The target was a transcriptional repressor from Bacteroidales, and the sequence shown may be one domain of it.

Target sequence: MESSEKFLRESGIRPTSTRVLIWEKINEVPFAFSLTDIENLIPDIDRSTIFRTLVVFEEHHLLHSIADGSGALKYCVAKSEEEQHVHITCNICHHTYCCKSLLVPKVEVPEGFQVIETSYVIKGICGECSKKISKYGYDGRQ

Starting minibinder: SEAEIDEEFRQDATALIAKYGRRMEKAALLGKSRGEIMAIYDEGMGYMMAAMADRPRMLAEYRASQ

A model of the two together, with the target as the first chain:
Amino acid sequence: MESSEKFLRESGIRPTSTRVLIWEKINEVPFAFSLTDIENLIPDIDRSTIFRTLVVFEEHHLLHSIADGSGALKYCVAKSEEEQHVHITCNICHHTYCCKSLLVPKVEVPEGFQVIETSYVIKGICGECSKKISKYGYDGRQ
Amino acid sequence: SEAEIDEEFRQDATALIAKYGRRMEKAALLGKSRGEIMAIYDEGMGYMMAAMADRPRMLAEYRASQ
């Protein structure tokens, strides 16, 4: 709590008790999360307040939003002001992870092309799910 | 304090304006209809109104505690 309060203040965010609580809960989630995920973690705080807090965090570069193909807007904790990095989605558990150590490749676009957005998403099977598949095979109940 | 409550609101408002401004600009660049762009604006205004509604409650509670 004290370190979270200091961290938010140093990030330019007034560290209200609500903002500190939300920040601490977000950091307990090991993968990308939706507004509904946080709403379920903190049922005492209304959806609008949670959303406005996430927007403040995003605008101060503590979070970035991603589209992982699930149809819901999701967020990841950002470690830097870098806005683009690789996201990895598991096709089994449907969790999306932010791979901050992997940078999105820079590519040249044709002359006159206006880039609005770049998204780099790798889809596969996470280590946890891979262990379950390897242990039981394709149909481990057989 | 009242100044801290105003600063909290100001942070909320500034962040909402920036986010929804970017969303509307992107929608316009992608050729979205006027109705679709207005839906984005209306969503942002809803959150702005919620932030504004919280301010009188926080001020009343602060003043009652003085």

All structures and binding outcomes below were predicted computationally, and none was measured in an experiment.

## Candidate 1: Arg55Gln

Arg55Gln, in the binder's second helix, left computed binding essentially unchanged. Neither the arginine nor the glutamine made a steady contact with the target. Elsewhere, binder Gln11 gained packing against target Arg19, while binder Tyr47 lost its packing against target Ser48. The positive charge at position 55 appeared to matter little, and the starting design remained the baseline.

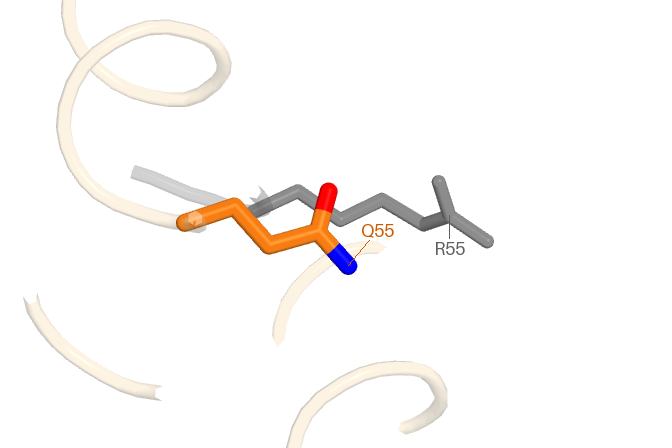
Arg55Gln, with the old side chain in gray and the new one in orange; target residues, blue in these close-ups, are too distant to be drawn here. In every panel, a dashed line is a polar contact in that particular model; a bond that most other predictions lack is treated as absent in the text.

## Candidate 2: Arg22Lys

Computed binding went down sharply with Arg22Lys, in the first helix. In the baseline, binder Arg22 formed a salt bridge with target Glu59, whereas the variant could not be placed on the target with confidence. Lysine keeps the positive charge, but it is shorter and replaces the flat guanidinium group with a single amino group. The result suggested that pairing with Glu59 depended on the reach or hydrogen-bonding geometry of arginine as well as its charge. The edit was dropped.

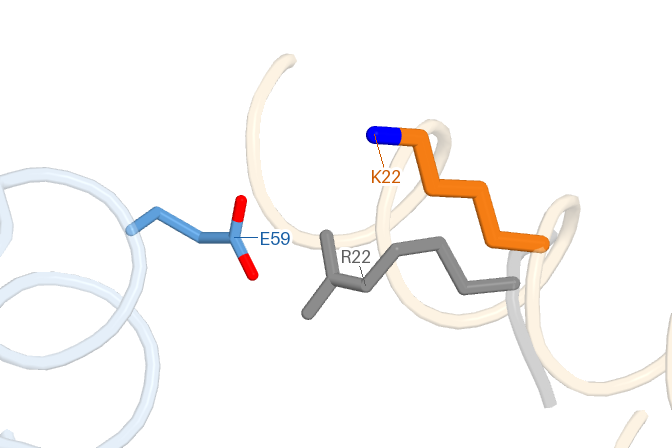
Arg22Lys overlaid on the baseline pose, with target Glu59.

## Candidate 3: Met58His

With Met58His, in the second helix, the modelled interface deteriorated severely. Binder Met58 had no consistent contact with the target, so the contacts did not explain why the variant lacked a reliable binding mode. Replacing a flexible, nonpolar chain with a polar ring may have disturbed the binder's own packing. Methionine was retained.

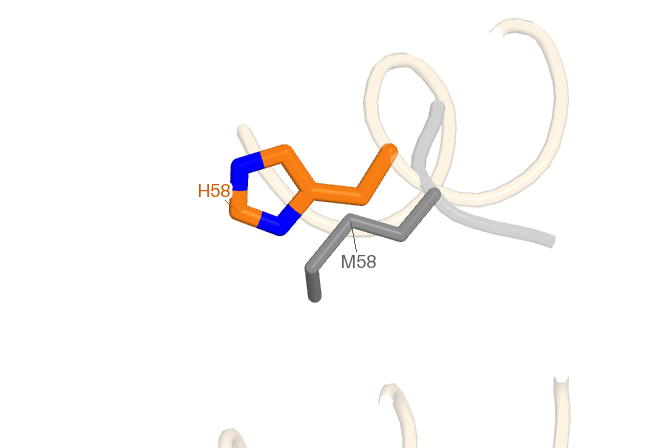
Met58His, with no target residue near enough to be shown.

## Candidate 4: Leu29His

The first-helix edit Leu29His brought a large fall in computed binding. Binder Leu29, together with Leu30, had rested against Ile116 in a target loop. With histidine, the position of the binder on the target became uncertain. An aliphatic side chain is a natural partner for isoleucine, and the more polar, rigid imidazole ring probably matched that surface poorly. The baseline was unchanged.

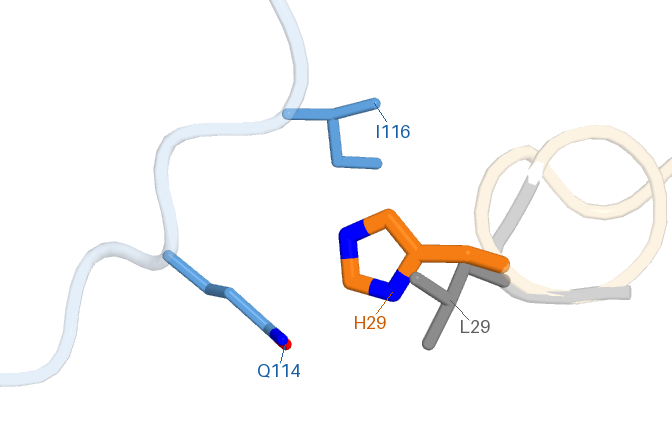
Leu29His superimposed on the baseline pose, beside target Gln114 and Ile116.

## Candidate 5: Ala51Leu

Ala51Leu, in the second helix, made the modelled interface deteriorate greatly. The methyl group of binder Ala51 had packed against target Arg52, which also formed salt bridges with binder Asp12 and Asp54. No dependable complex was predicted for the leucine variant. A bulkier side chain may have crowded the arginine and its partners, outweighing any benefit from added nonpolar surface. Alanine stayed in place.

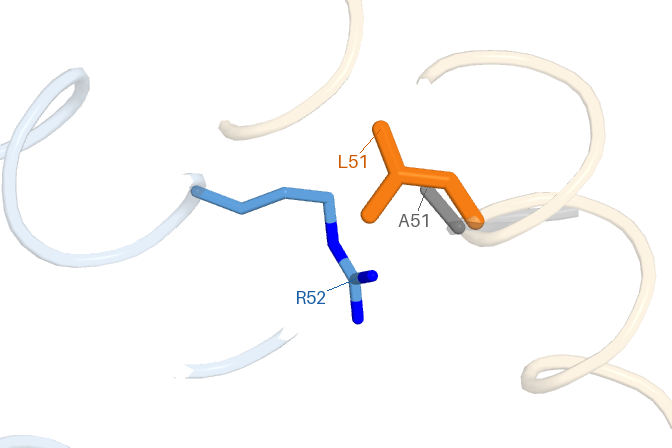
Ala51Leu laid over the baseline pose, next to target Arg52.

## Candidate 6: Gln11Leu

Computed binding went down steeply after Gln11Leu, in the first helix. Binder Gln11 had hydrogen-bonded to the backbone of target Gly12 and Arg14, and also to target Arg19. The variant had no well-defined placement. A glutamine amide can both donate and accept hydrogen bonds, while a leucine side chain can do neither, so the edit probably left polar groups of the target without a partner. It was not carried forward.

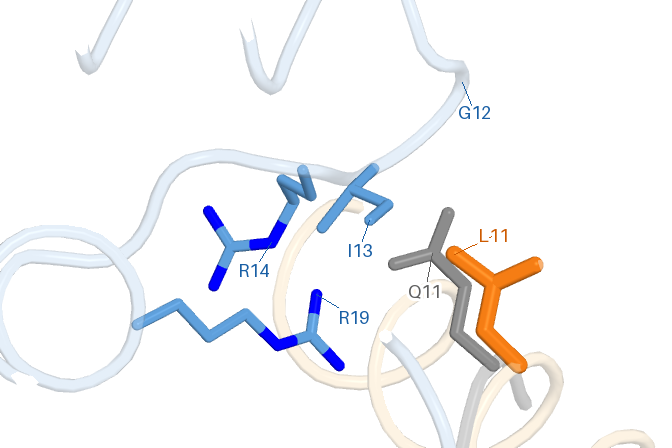
Gln11Leu overlaid on the baseline pose, with target Gly12, Ile13, Arg14 and Arg19.

## Candidate 7: Glu4Gln

The modelled interface deteriorated markedly with Glu4Gln, near the start of the first helix. Binder Glu4 had engaged target Arg14 through a salt bridge, packing and a backbone hydrogen bond. After the edit, the prediction no longer settled on a trustworthy arrangement. Because glutamine has nearly the same size and shape as glutamate, loss of the negative charge facing Arg14 was the most likely cause. Glutamate was kept.

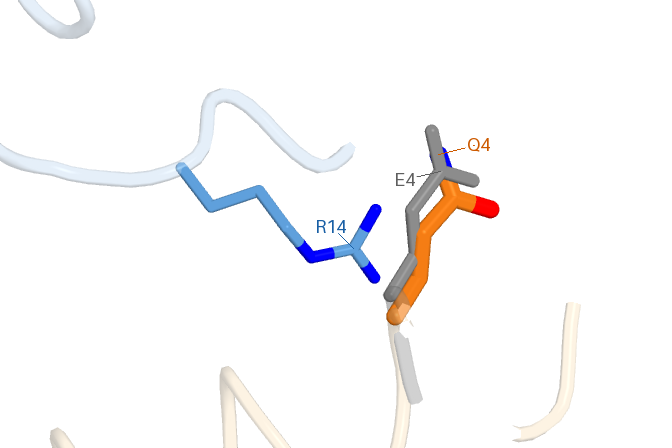
Glu4Gln placed on the baseline pose, alongside target Arg14.

## Candidate 8: Leu16Val

Leu16Val, in the middle of the first helix, sent computed binding far down. Binder Leu16 had lain against Arg52 and Val55 in a target helix, but the valine variant gave no reliable docking geometry. Valine is also hydrophobic, yet it is shorter and branches next to the backbone, which makes it less favorable in a helix. It may have failed to reach the target surface, weakened the binder's helix, or both. The edit was discarded.

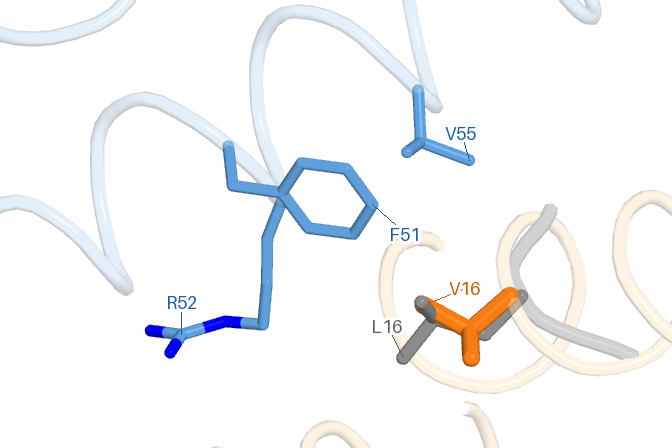
Leu16Val, with target Phe51, Arg52 and Val55.

## Candidate 9: Lys26Tyr

Computed binding went down with Lys26Tyr, in the first helix. Binder Lys26 had served two roles, packing against target Ile116 and forming a salt bridge with target Glu117. The variant's placement was uncertain. Lysine plausibly suited these adjacent residues because it offers a nonpolar stem to the isoleucine and a positive tip to the glutamate. Tyrosine could supply nonpolar surface but not the charge, and the baseline kept its lysine.

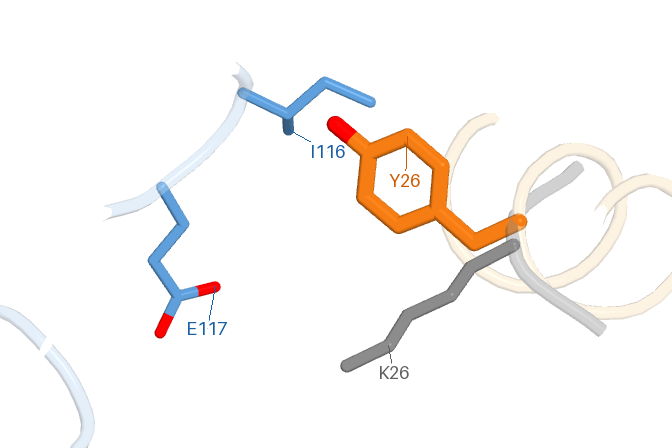
Lys26Tyr, with target Ile116 and Glu117.

## Candidate 10: Glu8Tyr

A large deterioration of the modelled interface followed Glu8Tyr, in the first helix. Binder Glu8 had formed a salt bridge with target Arg14, packed against Thr16 and made a backbone hydrogen bond with Arg19. With tyrosine, no credible bound arrangement emerged. The edit removed a negative charge from a basic region of the target and introduced a bulky ring, and either change could have been responsible. It was not adopted.

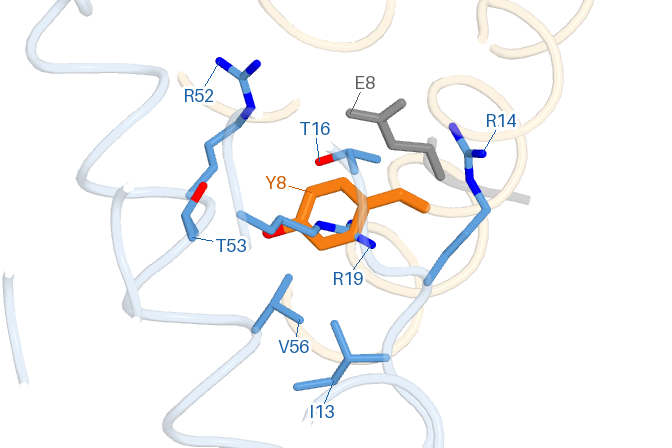
Glu8Tyr superimposed on the baseline pose, among target Ile13, Arg14, Thr16, Arg19, Arg52, Thr53 and Val56.

## Candidate 11: Ile5Leu

With Ile5Leu, in the first helix, computed binding went down heavily. Binder Ile5 had only grazed target Arg14, yet the variant could not be positioned reliably. So marginal a contact did not account for the size of the effect. The two residues differ only in where they branch, and that difference may have altered the binder's packing beside Glu4 and Glu8. Isoleucine was retained.

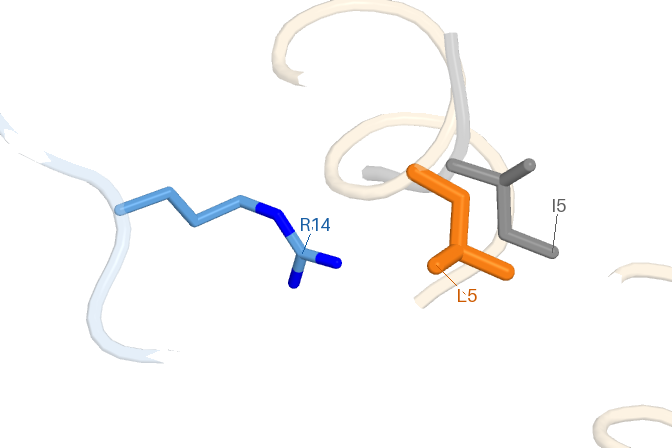
Ile5Leu laid over the baseline pose, near target Arg14.

## Candidate 12: Tyr47Met

The modelled interface deteriorated substantially with Tyr47Met, in the second helix. Binder Tyr47 had packed against target Ser48, Phe51 and Arg52, whereas the methionine variant had no convincing binding mode. An aromatic ring presents a broad, rigid face that suits both phenylalanine and arginine neighbors. The narrower, more flexible methionine probably could not cover the same surface, and the edit was set aside.

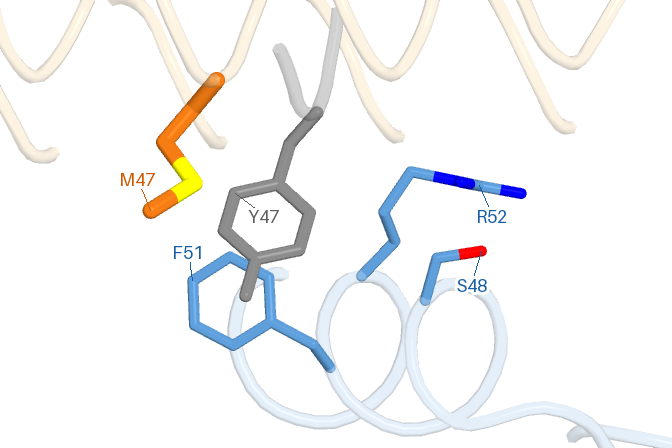
Tyr47Met, with target Ser48, Phe51 and Arg52.

## Candidate 13: Gln11Arg

Gln11Arg, in the first helix, caused computed binding to go down sharply. The hydrogen bonds from binder Gln11 to target Arg19 and the backbone of Gly12 and Arg14 gave way to an unresolved binding mode. Arginine is polar, but its side chain is longer, donates hydrogen bonds without accepting them, and would bring positive charge close to the target's arginines. Together with Gln11Leu, this suggested that the site needed the size and dual hydrogen-bonding character of a neutral amide. Glutamine remained.

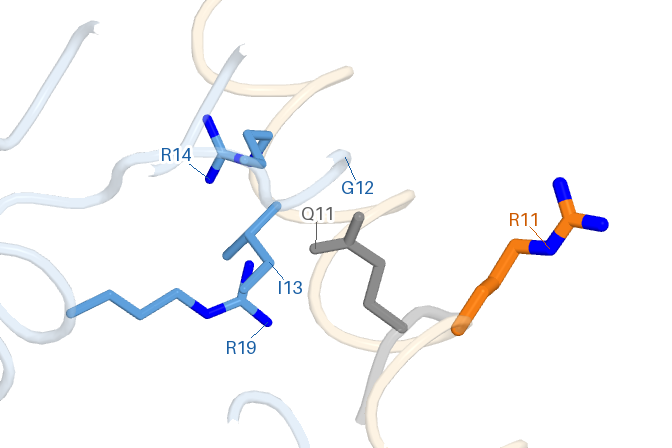
Gln11Arg overlaid on the baseline pose, with target Gly12, Ile13, Arg14 and Arg19.

## Candidate 14: Glu25Arg

Computed binding went up with Glu25Arg, in the first helix. Neither side chain touched the target consistently, so direct contacts did not explain the gain. The edit reversed a charge close to binder Arg22 and Lys26, which paired with target Glu59 and Glu117, and it may have made this part of the binder more attractive to those acidic residues from a distance. This candidate became the baseline.

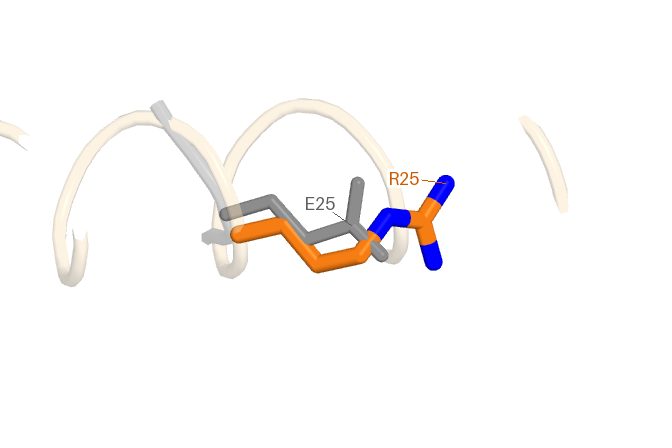
Glu25Arg, with no target residue close enough to appear.

## Candidate 15: Ala51Gln

The modelled interface deteriorated when Ala51Gln was made in the second helix of the new baseline. Like the alanine, binder Gln51 packed against target Arg52, but contacts shifted in the first helix. Binder Glu8 lost its backbone hydrogen bond with target Arg19, and binder Gln11 exchanged packing against target Ile13 for packing against Val56. The longer side chain may have nudged the binder out of its preferred position. Both a polar and a nonpolar replacement had now fared worse than alanine, pointing to limited space at position 51, and the edit was dropped.

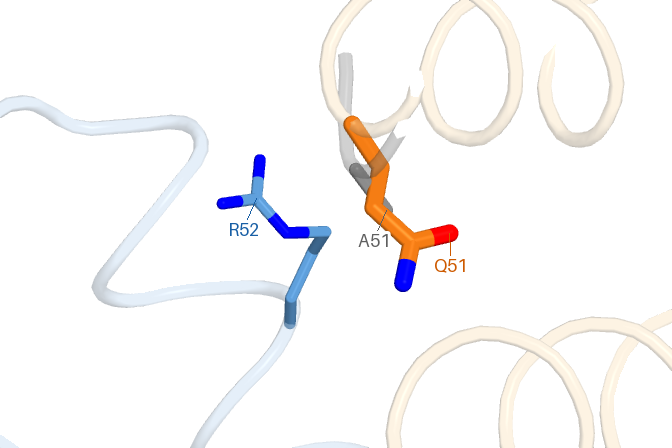
Ala51Gln, next to target Arg52.

## Candidate 16: Leu29Tyr

With Leu29Tyr, in the first helix, computed binding went down by a wide margin. Binder Leu29 had packed against target Ile116, and the tyrosine variant, like the earlier histidine variant, yielded no dependable complex. Both replacements are flat rings bearing polar groups. Their shared outcome suggested that Ile116 was better matched by a branched aliphatic side chain, so leucine stayed.

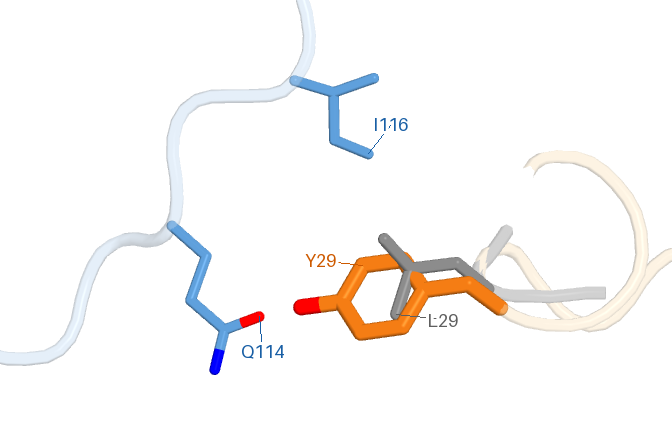
Leu29Tyr placed on the baseline pose, beside target Gln114 and Ile116.

## Candidate 17: Met52Ile

The modelled interface improved with Met52Ile, in the second helix. Binder position 52 had no steady target contact before or after the edit. Farther along the helix, binder Glu61 gained a hydrogen bond to target Ser17, while binder Arg57 came close to the like-charged target Arg52. The less flexible isoleucine may have adjusted how the helix sat, although this mix of favorable and unfavorable contacts did not clearly explain the gain. The edit joined Glu25Arg in the baseline.

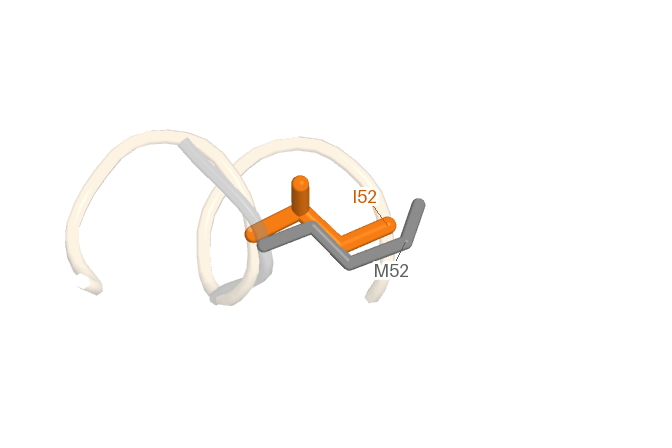
Met52Ile, with no target residue within drawing range.

## Candidate 18: Arg10Gln

Arg10Gln, in the first helix, made computed binding go up. Neither residue at binder position 10 contacted the target steadily. Binder Arg57 was no longer close to target Arg52, and the hydrogen bond from binder Glu61 to target Ser17 also disappeared, indicating that this bond was dispensable. Relief of the like-charge approach may have helped, as may the removal of a positive charge from the stretch of helix that bound target Arg14 and Arg19. The edit was carried forward.

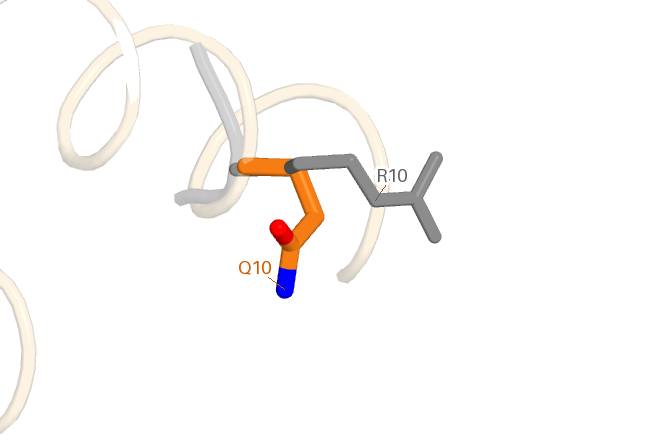
Arg10Gln, with no target residue near enough to be drawn.

## Final design

The best design overall combined Arg10Gln/Glu25Arg/Met52Ile. Its computed binding was far above that of the starting design, and its interface was predicted with confidence.

Final sequence: SEAEIDEEFQQDATALIAKYGRRMRKAALLGKSRGEIMAIYDEGMGYMMAAIADRPRMLAEYRASQ

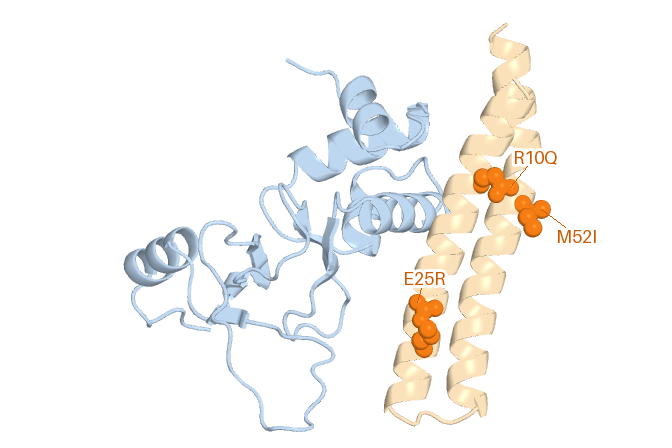
The whole final complex, with the target in pale blue, the binder in pale orange and the side chains that differ from the start as orange spheres.

## What the predictions favored

The predictions favored acidic and neutral polar side chains opposite the target's arginines. In the final model, binder Glu4 formed a salt bridge with target Arg14, against which Glu7 also packed. Binder Asp12 paired with target Arg19 and Arg52, and Asp54 with Arg52. Binder Glu8 contacted target Thr16 and Arg19, though it no longer formed a salt bridge with Arg14, and the amide of Gln11 linked the Gly12–Arg14 loop to Arg19. Opposite the target's acidic residues, binder Lys19 paired with Glu58, Arg22 with Glu59, and Lys26 with Glu117.

Nonpolar contacts appeared to depend on shape. Binder Ala15 and Leu16 covered target Val55, Tyr20 and Tyr47 met Phe51, Leu29 and Leu30 met Ile116, and the small Ala51 sat against Arg52. Positions 7, 12, 15, 19, 20, 30 and 54 were never edited, so their roles rested on modelled contacts alone.

The predictions disfavored removing charge at binder positions 4, 8 and 26, replacing Gln11 with leucine or arginine, enlarging Ala51, shortening Leu16, placing polar rings at 29, and losing the aromatic ring at 47. Even the conservative Arg22Lys and Ile5Leu were costly, as was Met58His away from the contact surface. Every predicted gain came from a position without steady target contact, so the favored design kept its contacting side chains and carried glutamine at 10, arginine at 25 and isoleucine at 52.